# Substitutions at a nanobody interface with Tenascin-R

A loop tyrosine is the most distinctive residue of this site on a fibronectin type-III domain of human Tenascin-R. Its aromatic ring lies beside strands rich in small and aliphatic residues.

Target sequence: APKNLRVGSRTATSLDLEWDNSEAEVQEYKVVYSTLAGEQYHEVLVPRGIGPTTRATLTDLVPGTEYGVGISAVMNSQQSVPATMNARTELD

Starting nanobody (VHH) sequence: QLQLVESGGGLVQAGGSMRLSCAASGTIVLFVMGWHRQAPGKQRELVAKIRRSTPSYDDSVKGRFTISRDNTKNTVYLQMNSLKVEDTAVYYCAALFLSDDGWDYWGQGTQVTVSS

A model of the two together, with the target as the first chain:
Amino acid sequence: APKNLRVGSRTATSLDLEWDNSEAEVQEYKVVYSTLAGEQYHEVLVPRGIGPTTRATLTDLVPGTEYGVGISAVMNSQQSVPATMNARTELD
Amino acid sequence: QLQLVESGGGLVQAGGSMRLSCAASGTIVLFVMGWHRQAPGKQRELVAKIRRSTPSYDDSVKGRFTISRDNTKNTVYLQMNSLKVEDTAVYYCAALFLSDDGWDYWGQGTQVTVSS
Repeated sequence: APKNLRVGSRTATSLDLEWDNSEAEVQEYKVVYSTLAGEQYHEVLVPRGIGPTTRATLTDLVPGTEYGVGISAVMNSQQSVPATMNARTELD
Repeated sequence: QLQLVESGGGLVQAGGSMRLSCAASGTIVLFVMGWHRQAPGKQRELVAKIRRSTPSYDDSVKGRFTISRDNTKNTVYLQMNSLKVEDTAVYYCAALFLSDDGWDYWGQGTQVTVSS
């Protein structure tokens, strides 16, 4: 699982995520997110970042809204158990 | 590492009701949550699952059991009504990450015993 999942900057409609890279063989991550009601579910693939961490920006989010976020490492089409957190967008 | 802890099991008379709870150590909104059961001498079987807000049930419990979830409390419930002796089993809470794998996390189980 990815480690140290955290939110960097955020706006009313976006969340910047950052996590420590997994083992070198991991080439990409699957990022999933939805509101806590389970609405607006999305999946995106994010390539492994250069250096120690990988970042992703979730966009088109609803202001003032708490999201559940999950990130799995993907290797050879297999997925790790996810790292998860909640994160909230800013108000308008 | 998501951890799941079941509670609410015990002894109940046939025709009675019982509510099981499953407390998760972290966010569950991204998981399919499910209840499985294993009767003595039988294989573990899926009883009910809930994807986001949509439940589904094994035919043997449809109309009698209701799965629900509270994502703000990271808790899943199984309301069991009109219990039968055949419902006697260890009940396990399980979680599947939404992508596509088999059940990733399991609780330790809670015993439900239905007496006639």

All structures and binding outcomes here are predictions, with no experimental measurement behind them. Residues are numbered sequentially along each chain, not by an antibody convention.

In the starting design, the binder's CDR1 reaches the strands and target Leu36, CDR2 meets the loop tyrosine, Tyr41, and CDR3 spans from that ring to target Pro82. The binder's framework residue Asn71 hydrogen-bonds to the Leu36 backbone. Each trial modifies the baseline, the best design so far, and is compared with it.

## 1. F31K and R52F

Binder Phe31 in CDR1 rests on target Pro82 and Thr84, while Arg52 in CDR2 lies against target Tyr41. With F31K and R52F, the design ranks worse than the baseline. The model cannot place it reliably. A charge replacing a ring beside proline may be unfavorable, although either substitution could be responsible.

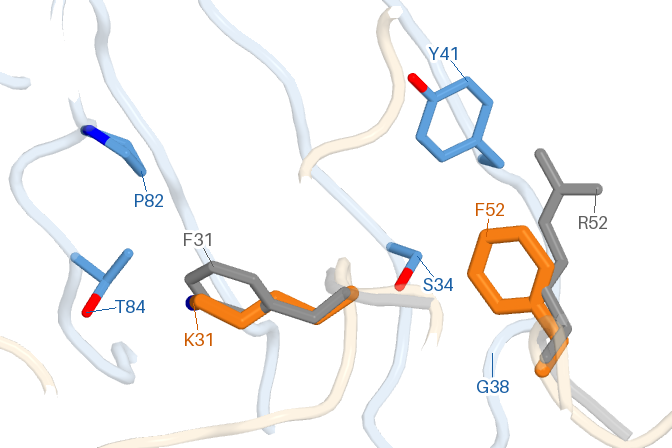
F31K and R52F laid onto the earlier design's pose near target Tyr41, Pro82 and Thr84, with old side chains gray, new ones orange and target residues blue. In every panel, a dashed line is a polar contact in that particular model; the discussion ignores those that don't recur across predictions.

## 2. T27S and V29F

These CDR1 substitutions replace Thr27, which hydrogen-bonds to target Asn86, and Val29, which touches target Leu36. The variant comes out behind in the prediction. Its binding geometry is uncertain. Serine keeps a hydroxyl, so the bulk of phenylalanine is a plausible but unproven cause.

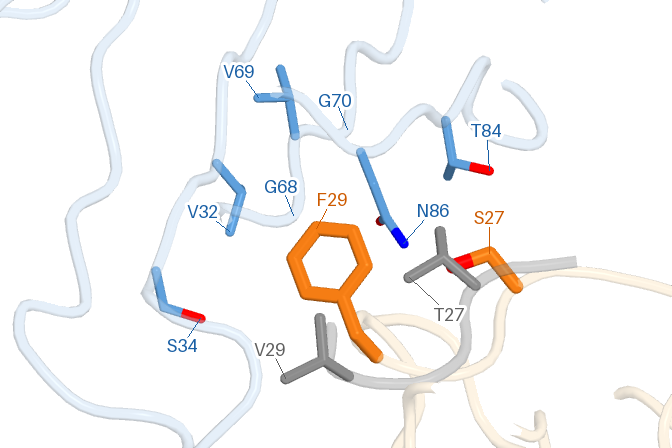
T27S and V29F, with target Val32, Gly68, Thr84 and Asn86.

## 3. V29L and S99Q

V29L lengthens the side chain against target Leu36, and S99Q replaces a CDR3 serine hydrogen-bonded to target Gln79. By the model, this design is less likely to bind. No dependable complex emerges. Both substitutions preserve chemical character, suggesting that extra length is unwelcome at one or both positions.

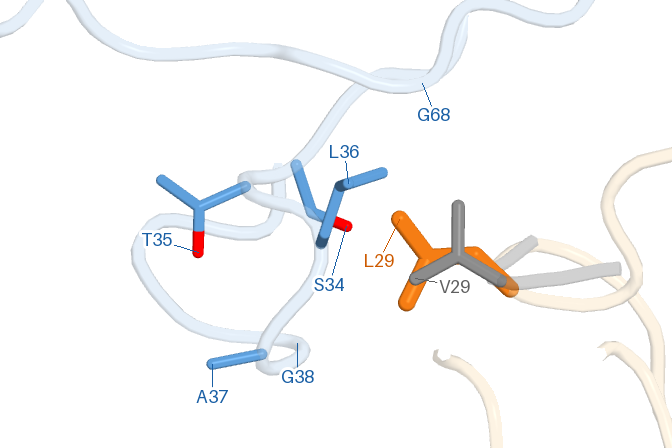
V29L beside target Ser34, Leu36 and Gly68.

## 4. V32T and R52K

The binder's own Val32, in CDR1, has no persistent target contact, whereas its Arg52 leans on target Tyr41. Together, V32T and R52K outperform the baseline in silico, and both are carried forward.

Binder Thr32 also lacks a steady partner, and Lys52 keeps the Tyr41 contact. Elsewhere in the binder, the Val29 backbone gains a hydrogen bond to target Tyr41, Leu30 meets the same residue, and Thr27 settles against target Asn86. The pair may seat CDR1 better, but their contributions cannot be separated.

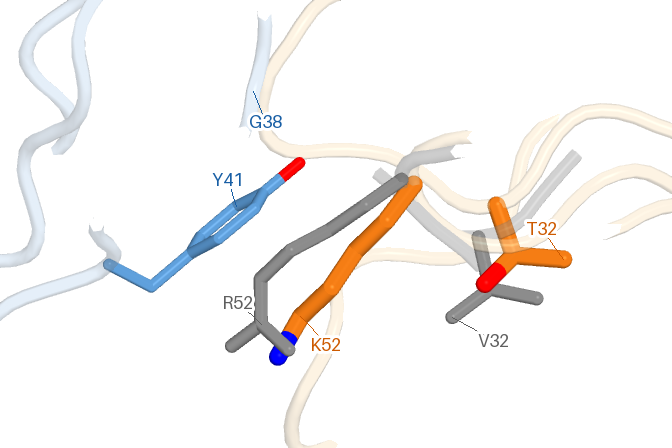
R52K and V32T, with target Gly38 and Tyr41.

## 5. V29Y

V29Y replaces a valine that now engages both Leu36 and Tyr41 of the target. The result ranks far worse than the baseline. No trustworthy pose is found. Since this substitution stands alone, the loss belongs to position 29, where a large ring probably does not fit.

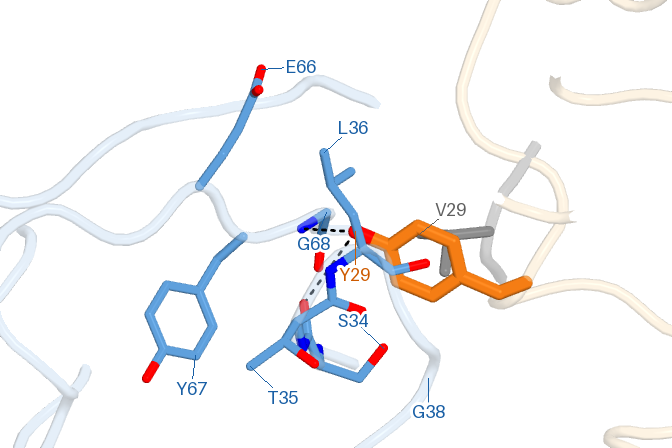
V29Y among target Leu36, Tyr67 and Gly68.

## 6. S99M

Binder Ser99, hydrogen-bonded to target Gln79, becomes methionine. This variant is expected to be a weaker binder. Met99 only grazes Gln79, and binder Thr27 loses its packing against target Asn86. Exchanging a small polar group for a long, largely nonpolar one appears to sacrifice the bond for little return.

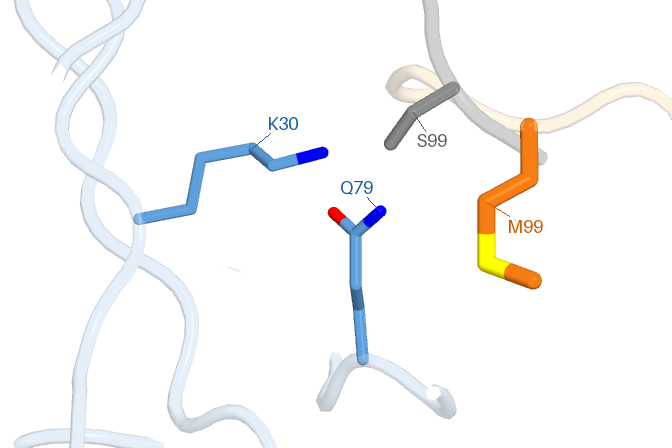
S99M near target Lys30 and Gln79.

## 7. T27L

T27L removes a threonine that both hydrogen-bonds to and rests against target Asn86. The design ranks about level with the baseline and is not adopted.

Leu27 touches target Leu36 and Asn86 without the hydrogen bond. In CDR3, Phe97 gains target Ser72, while Leu98 gains target Val32 and a backbone hydrogen bond to target Gln79. However, binder Leu30 loses target Tyr41, and binder Asn71 loses its bond to the Leu36 backbone. Gains and losses seem to cancel.

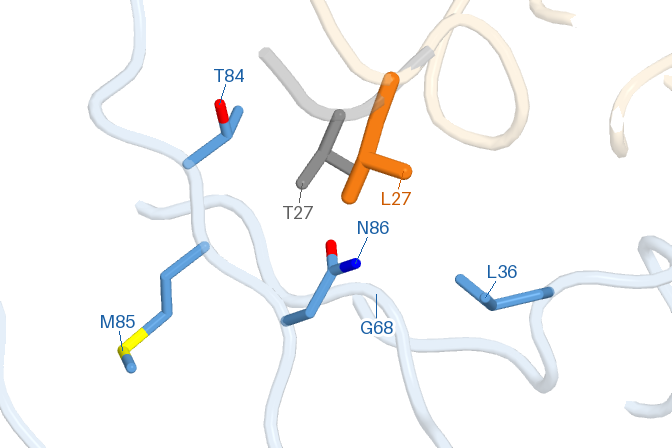
T27L with target Leu36, Thr84 and Asn86.

## 8. F97Y

F97Y adds a hydroxyl to the CDR3 ring that contacts target Val32 and Pro82. It comes out far ahead in the prediction and joins the baseline.

Tyr97 lies against target Gly70 and Pro82. Binder Leu98 gains target Val32, and binder Thr27 shifts its packing from target Asn86 to Thr84. Binder Leu30 and Phe31 give up target Gly68 and Pro82, respectively. Glycine leaves its backbone accessible, so Gly70 may offer the hydroxyl a polar partner while the ring stays on the proline.

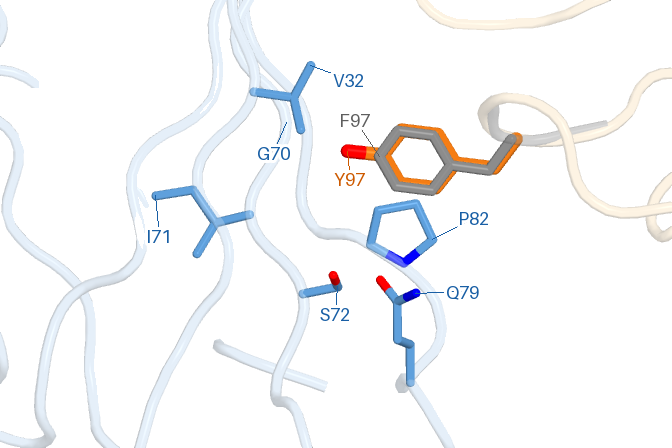
F97Y with target Val32, Gly70 and Pro82.

## 9. L98I and Y105F

In CDR3, Leu98 contacts target Val32 and Tyr41, and Tyr105 only brushes target Val81 and Pro82. Substituting isoleucine and phenylalanine makes the design underperform by a wide margin in silico.

Ile98 keeps Tyr41 but loses Val32, and Phe105 rests on Val81. Binder Leu30 trades target Tyr41 for Gly68, while binder Tyr97 gains target Val32 and the Ser99 backbone bonds to target Gln79. Isoleucine's earlier branching may disturb the packing, though the missing hydroxyl at 105 could also matter.

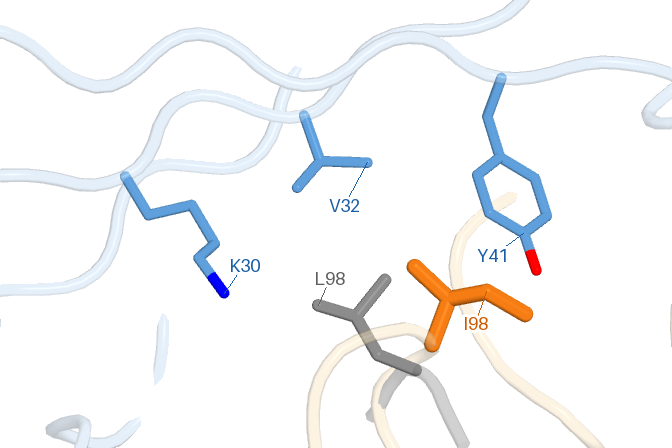
L98I beside target Lys30, Val32 and Tyr41.

## 10. V29F and K52V

V29F alters the valine engaging target Leu36 and Tyr41, and K52V shortens the lysine lying along target Gly38 and Tyr41. The model finds this variant much less likely to bind. Its orientation is unresolved. Crowding at 29 would agree with trial 5, and Val52 may also lack reach.

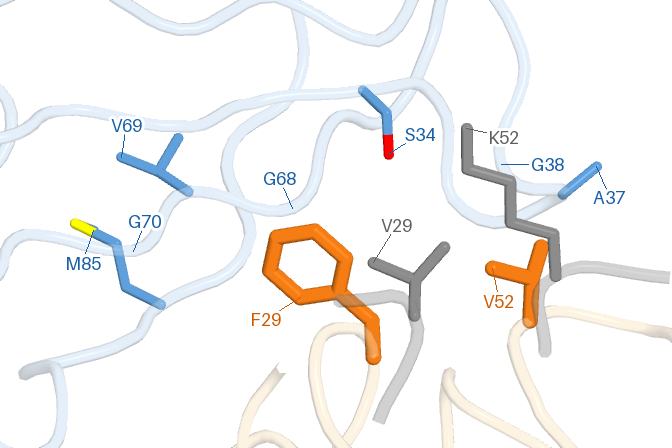
V29F and K52V, with target Ser34, Gly38 and Gly68.

## 11. K52R and Y97H

K52R restores arginine at the contact with target Gly38 and Tyr41, while Y97H changes the ring on target Gly70 and Pro82. The pair ranks far worse. No reliable contacts can be read. Histidine, smaller and more polar, may reproduce neither the packing nor the reach of tyrosine, but arginine could share the blame.

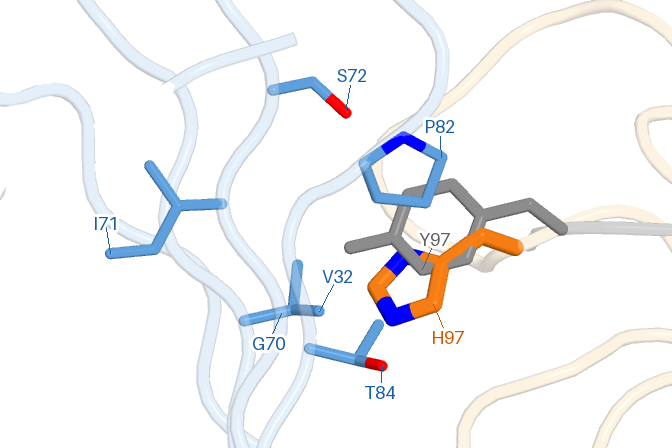
Y97H near target Gly70, Ser72 and Pro82.

## 12. V29A and K52R

V29A trims the side chain against target Leu36, and K52R again replaces the lysine on target Gly38 and Tyr41. A much weaker binder is expected.

Ala29 makes only glancing contact with target Leu36 and Gly68, and its backbone bond to Tyr41 is gone. Arg52 still touches Tyr41, but binder Leu30 and Leu98 both lose it. New contacts from binder Thr27 to target Met85 and from Leu30 to target Gly68 apparently do not compensate. Alanine may be too small to brace CDR1, although its effect is not isolated.

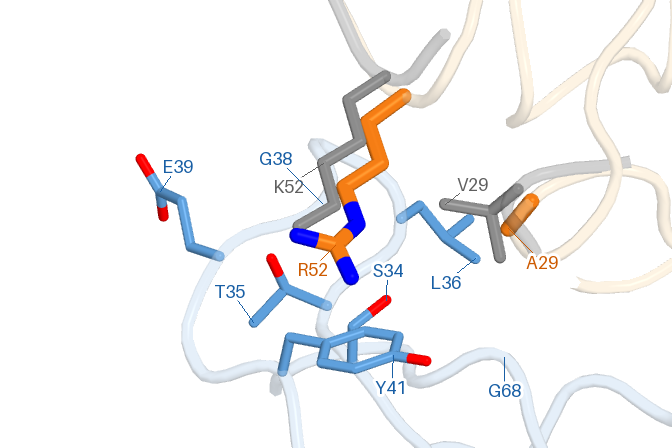
V29A and K52R, with target Leu36, Gly38 and Tyr41.

## 13. K52D and Y97F

K52D reverses the charge beside target Gly38 and Tyr41, and Y97F removes the hydroxyl from the ring on target Gly70 and Pro82. The prediction puts this design far behind.

Asp52 touches and hydrogen-bonds to Tyr41 but misses Gly38. Phe97 keeps both packing partners, and binder Leu30 gains target Gly68. Given trial 8, the lost hydroxyl is a likely contributor, while the effect of aspartate remains unknown.

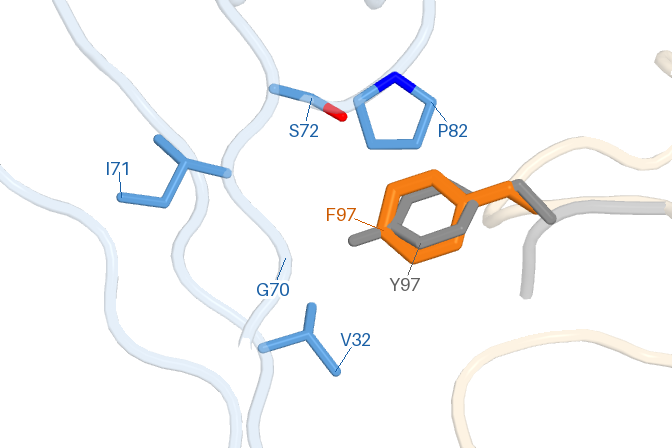
Y97F with target Val32, Gly70 and Pro82.

## 14. R51Y

Binder Arg51 in CDR2 has no lasting contact with the target. Replacing it with tyrosine gives a design that ranks far worse. Tyr51 finds no steady partner either, so the contacts do not explain the result.

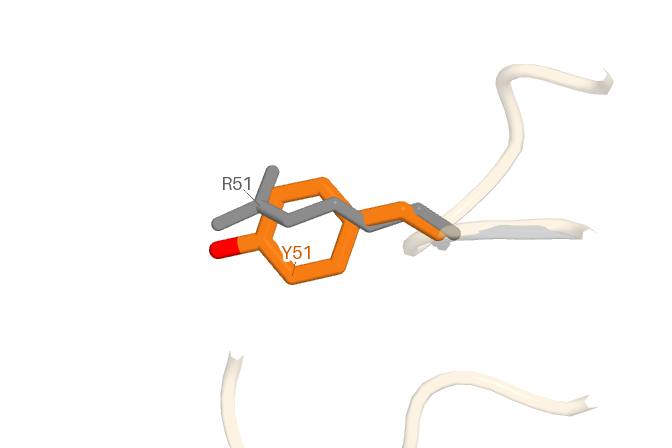
R51Y, with no target residue close enough to be drawn.

## 15. L30Y and K52L

Binder Leu30 sits among target Val32, Tyr41 and Val69, and binder Lys52 meets target Gly38 and Tyr41. With L30Y and K52L, the design heavily underperforms in silico. The model settles on no clear arrangement. Tyrosine may overfill the hydrophobic space at 30, or branched, uncharged leucine may be a poor substitute at 52.

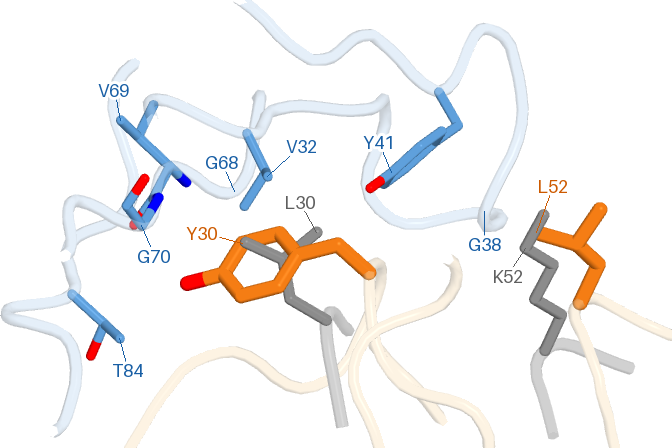
L30Y and K52L, with target Val32, Tyr41 and Val69.

## 16. V29M and Y97P

V29M lengthens the residue against target Leu36, and Y97P removes the aromatic ring from target Gly70 and Pro82. Binding becomes far less likely, by the model. The complex is too uncertain to interpret. Proline could distort CDR3 as well as forfeiting the tyrosine's contacts, and methionine may fit poorly at 29.

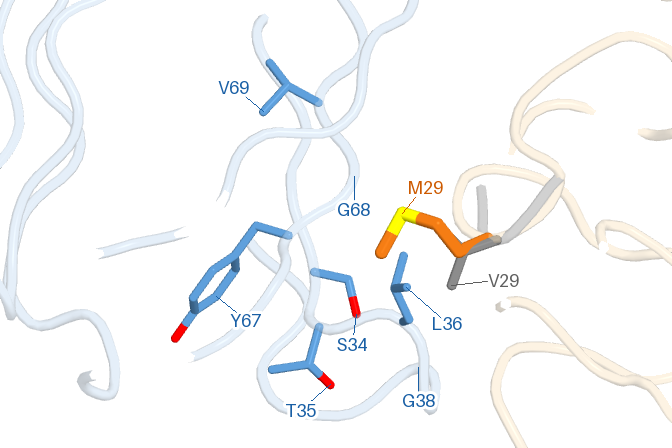
V29M near target Leu36, Tyr67 and Gly68.

## 17. V29I and L30T

V29I enlarges the valine at target Leu36, while L30T replaces the leucine touching target Val32, Tyr41 and Val69. The variant falls far behind in the prediction. It cannot be positioned with confidence. Threonine is probably too short and polar for these partners, though isoleucine's extra carbon may also interfere.

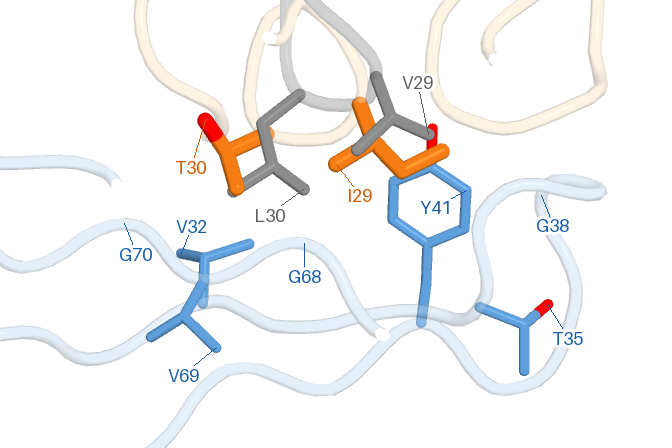
V29I and L30T, with target Val32, Tyr41 and Val69.

## 18. R51Y and D100G

Neither binder Arg51 in CDR2 nor Asp100 in CDR3 holds a steady target contact. Combining R51Y with D100G gives a design that ranks better, and it becomes the baseline.

Tyr51 now lies against target Tyr41, binder Thr27 gains target Met85, and Gly100 has no regular partner. Because R51Y alone ranks far worse, D100G makes the difference in this background. Added flexibility or removal of a negative charge may let the tyrosines meet. D100G is untested on its own.

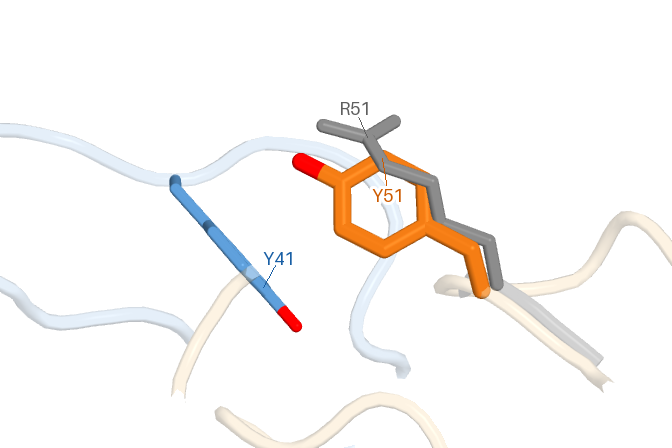
R51Y beside target Tyr41.

## The final design

The best design is that of trial 18, carrying V32T, R51Y, R52K, F97Y and D100G. It ranks far better than the start, and its interface is confidently predicted.

Final sequence: QLQLVESGGGLVQAGGSMRLSCAASGTIVLFTMGWHRQAPGKQRELVAKIYKSTPSYDDSVKGRFTISRDNTKNTVYLQMNSLKVEDTAVYYCAALYLSGDGWDYWGQGTQVTVSS

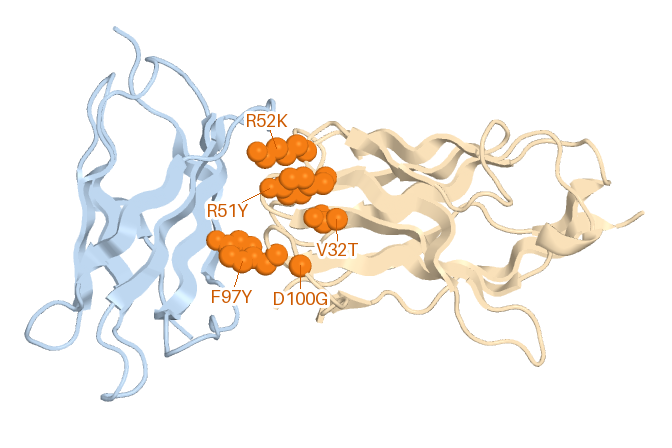
The whole final complex, with the target pale blue, the binder pale orange and side chains that differ from the start as orange spheres.

## What this target wants from a binder

The predictions favor surrounding target Tyr41. Binder Leu30, Tyr51, Lys52 and Leu98 all lie against it, and the Val29 backbone supplies a hydrogen bond. Lysine at 52 is supported together with Thr32, and tyrosine at 51 only together with Gly100.

On the strands, the clearest preference is for tyrosine at binder position 97. In the final complex it rests on target Gly70 and Pro82 and hydrogen-bonds to the Gly70 backbone, which plausibly explains its advantage over phenylalanine. Binder Phe31 covers target Thr84, and binder Asn71 holds target Leu36. Binder Thr27 bonds to target Asn86, although leucine serves about equally well there.

The predictions also favor keeping compact valine at binder position 29 against target Leu36, and leucines at 30 and 98 against target Val32. Every variant altering these three ranks worse, though only V29Y is tested alone. The changes to avoid are aromatic bulk at 29, methionine in place of the small polar Ser99, Tyr51 without its accompanying glycine, and loss of the hydroxyl-bearing ring at 97.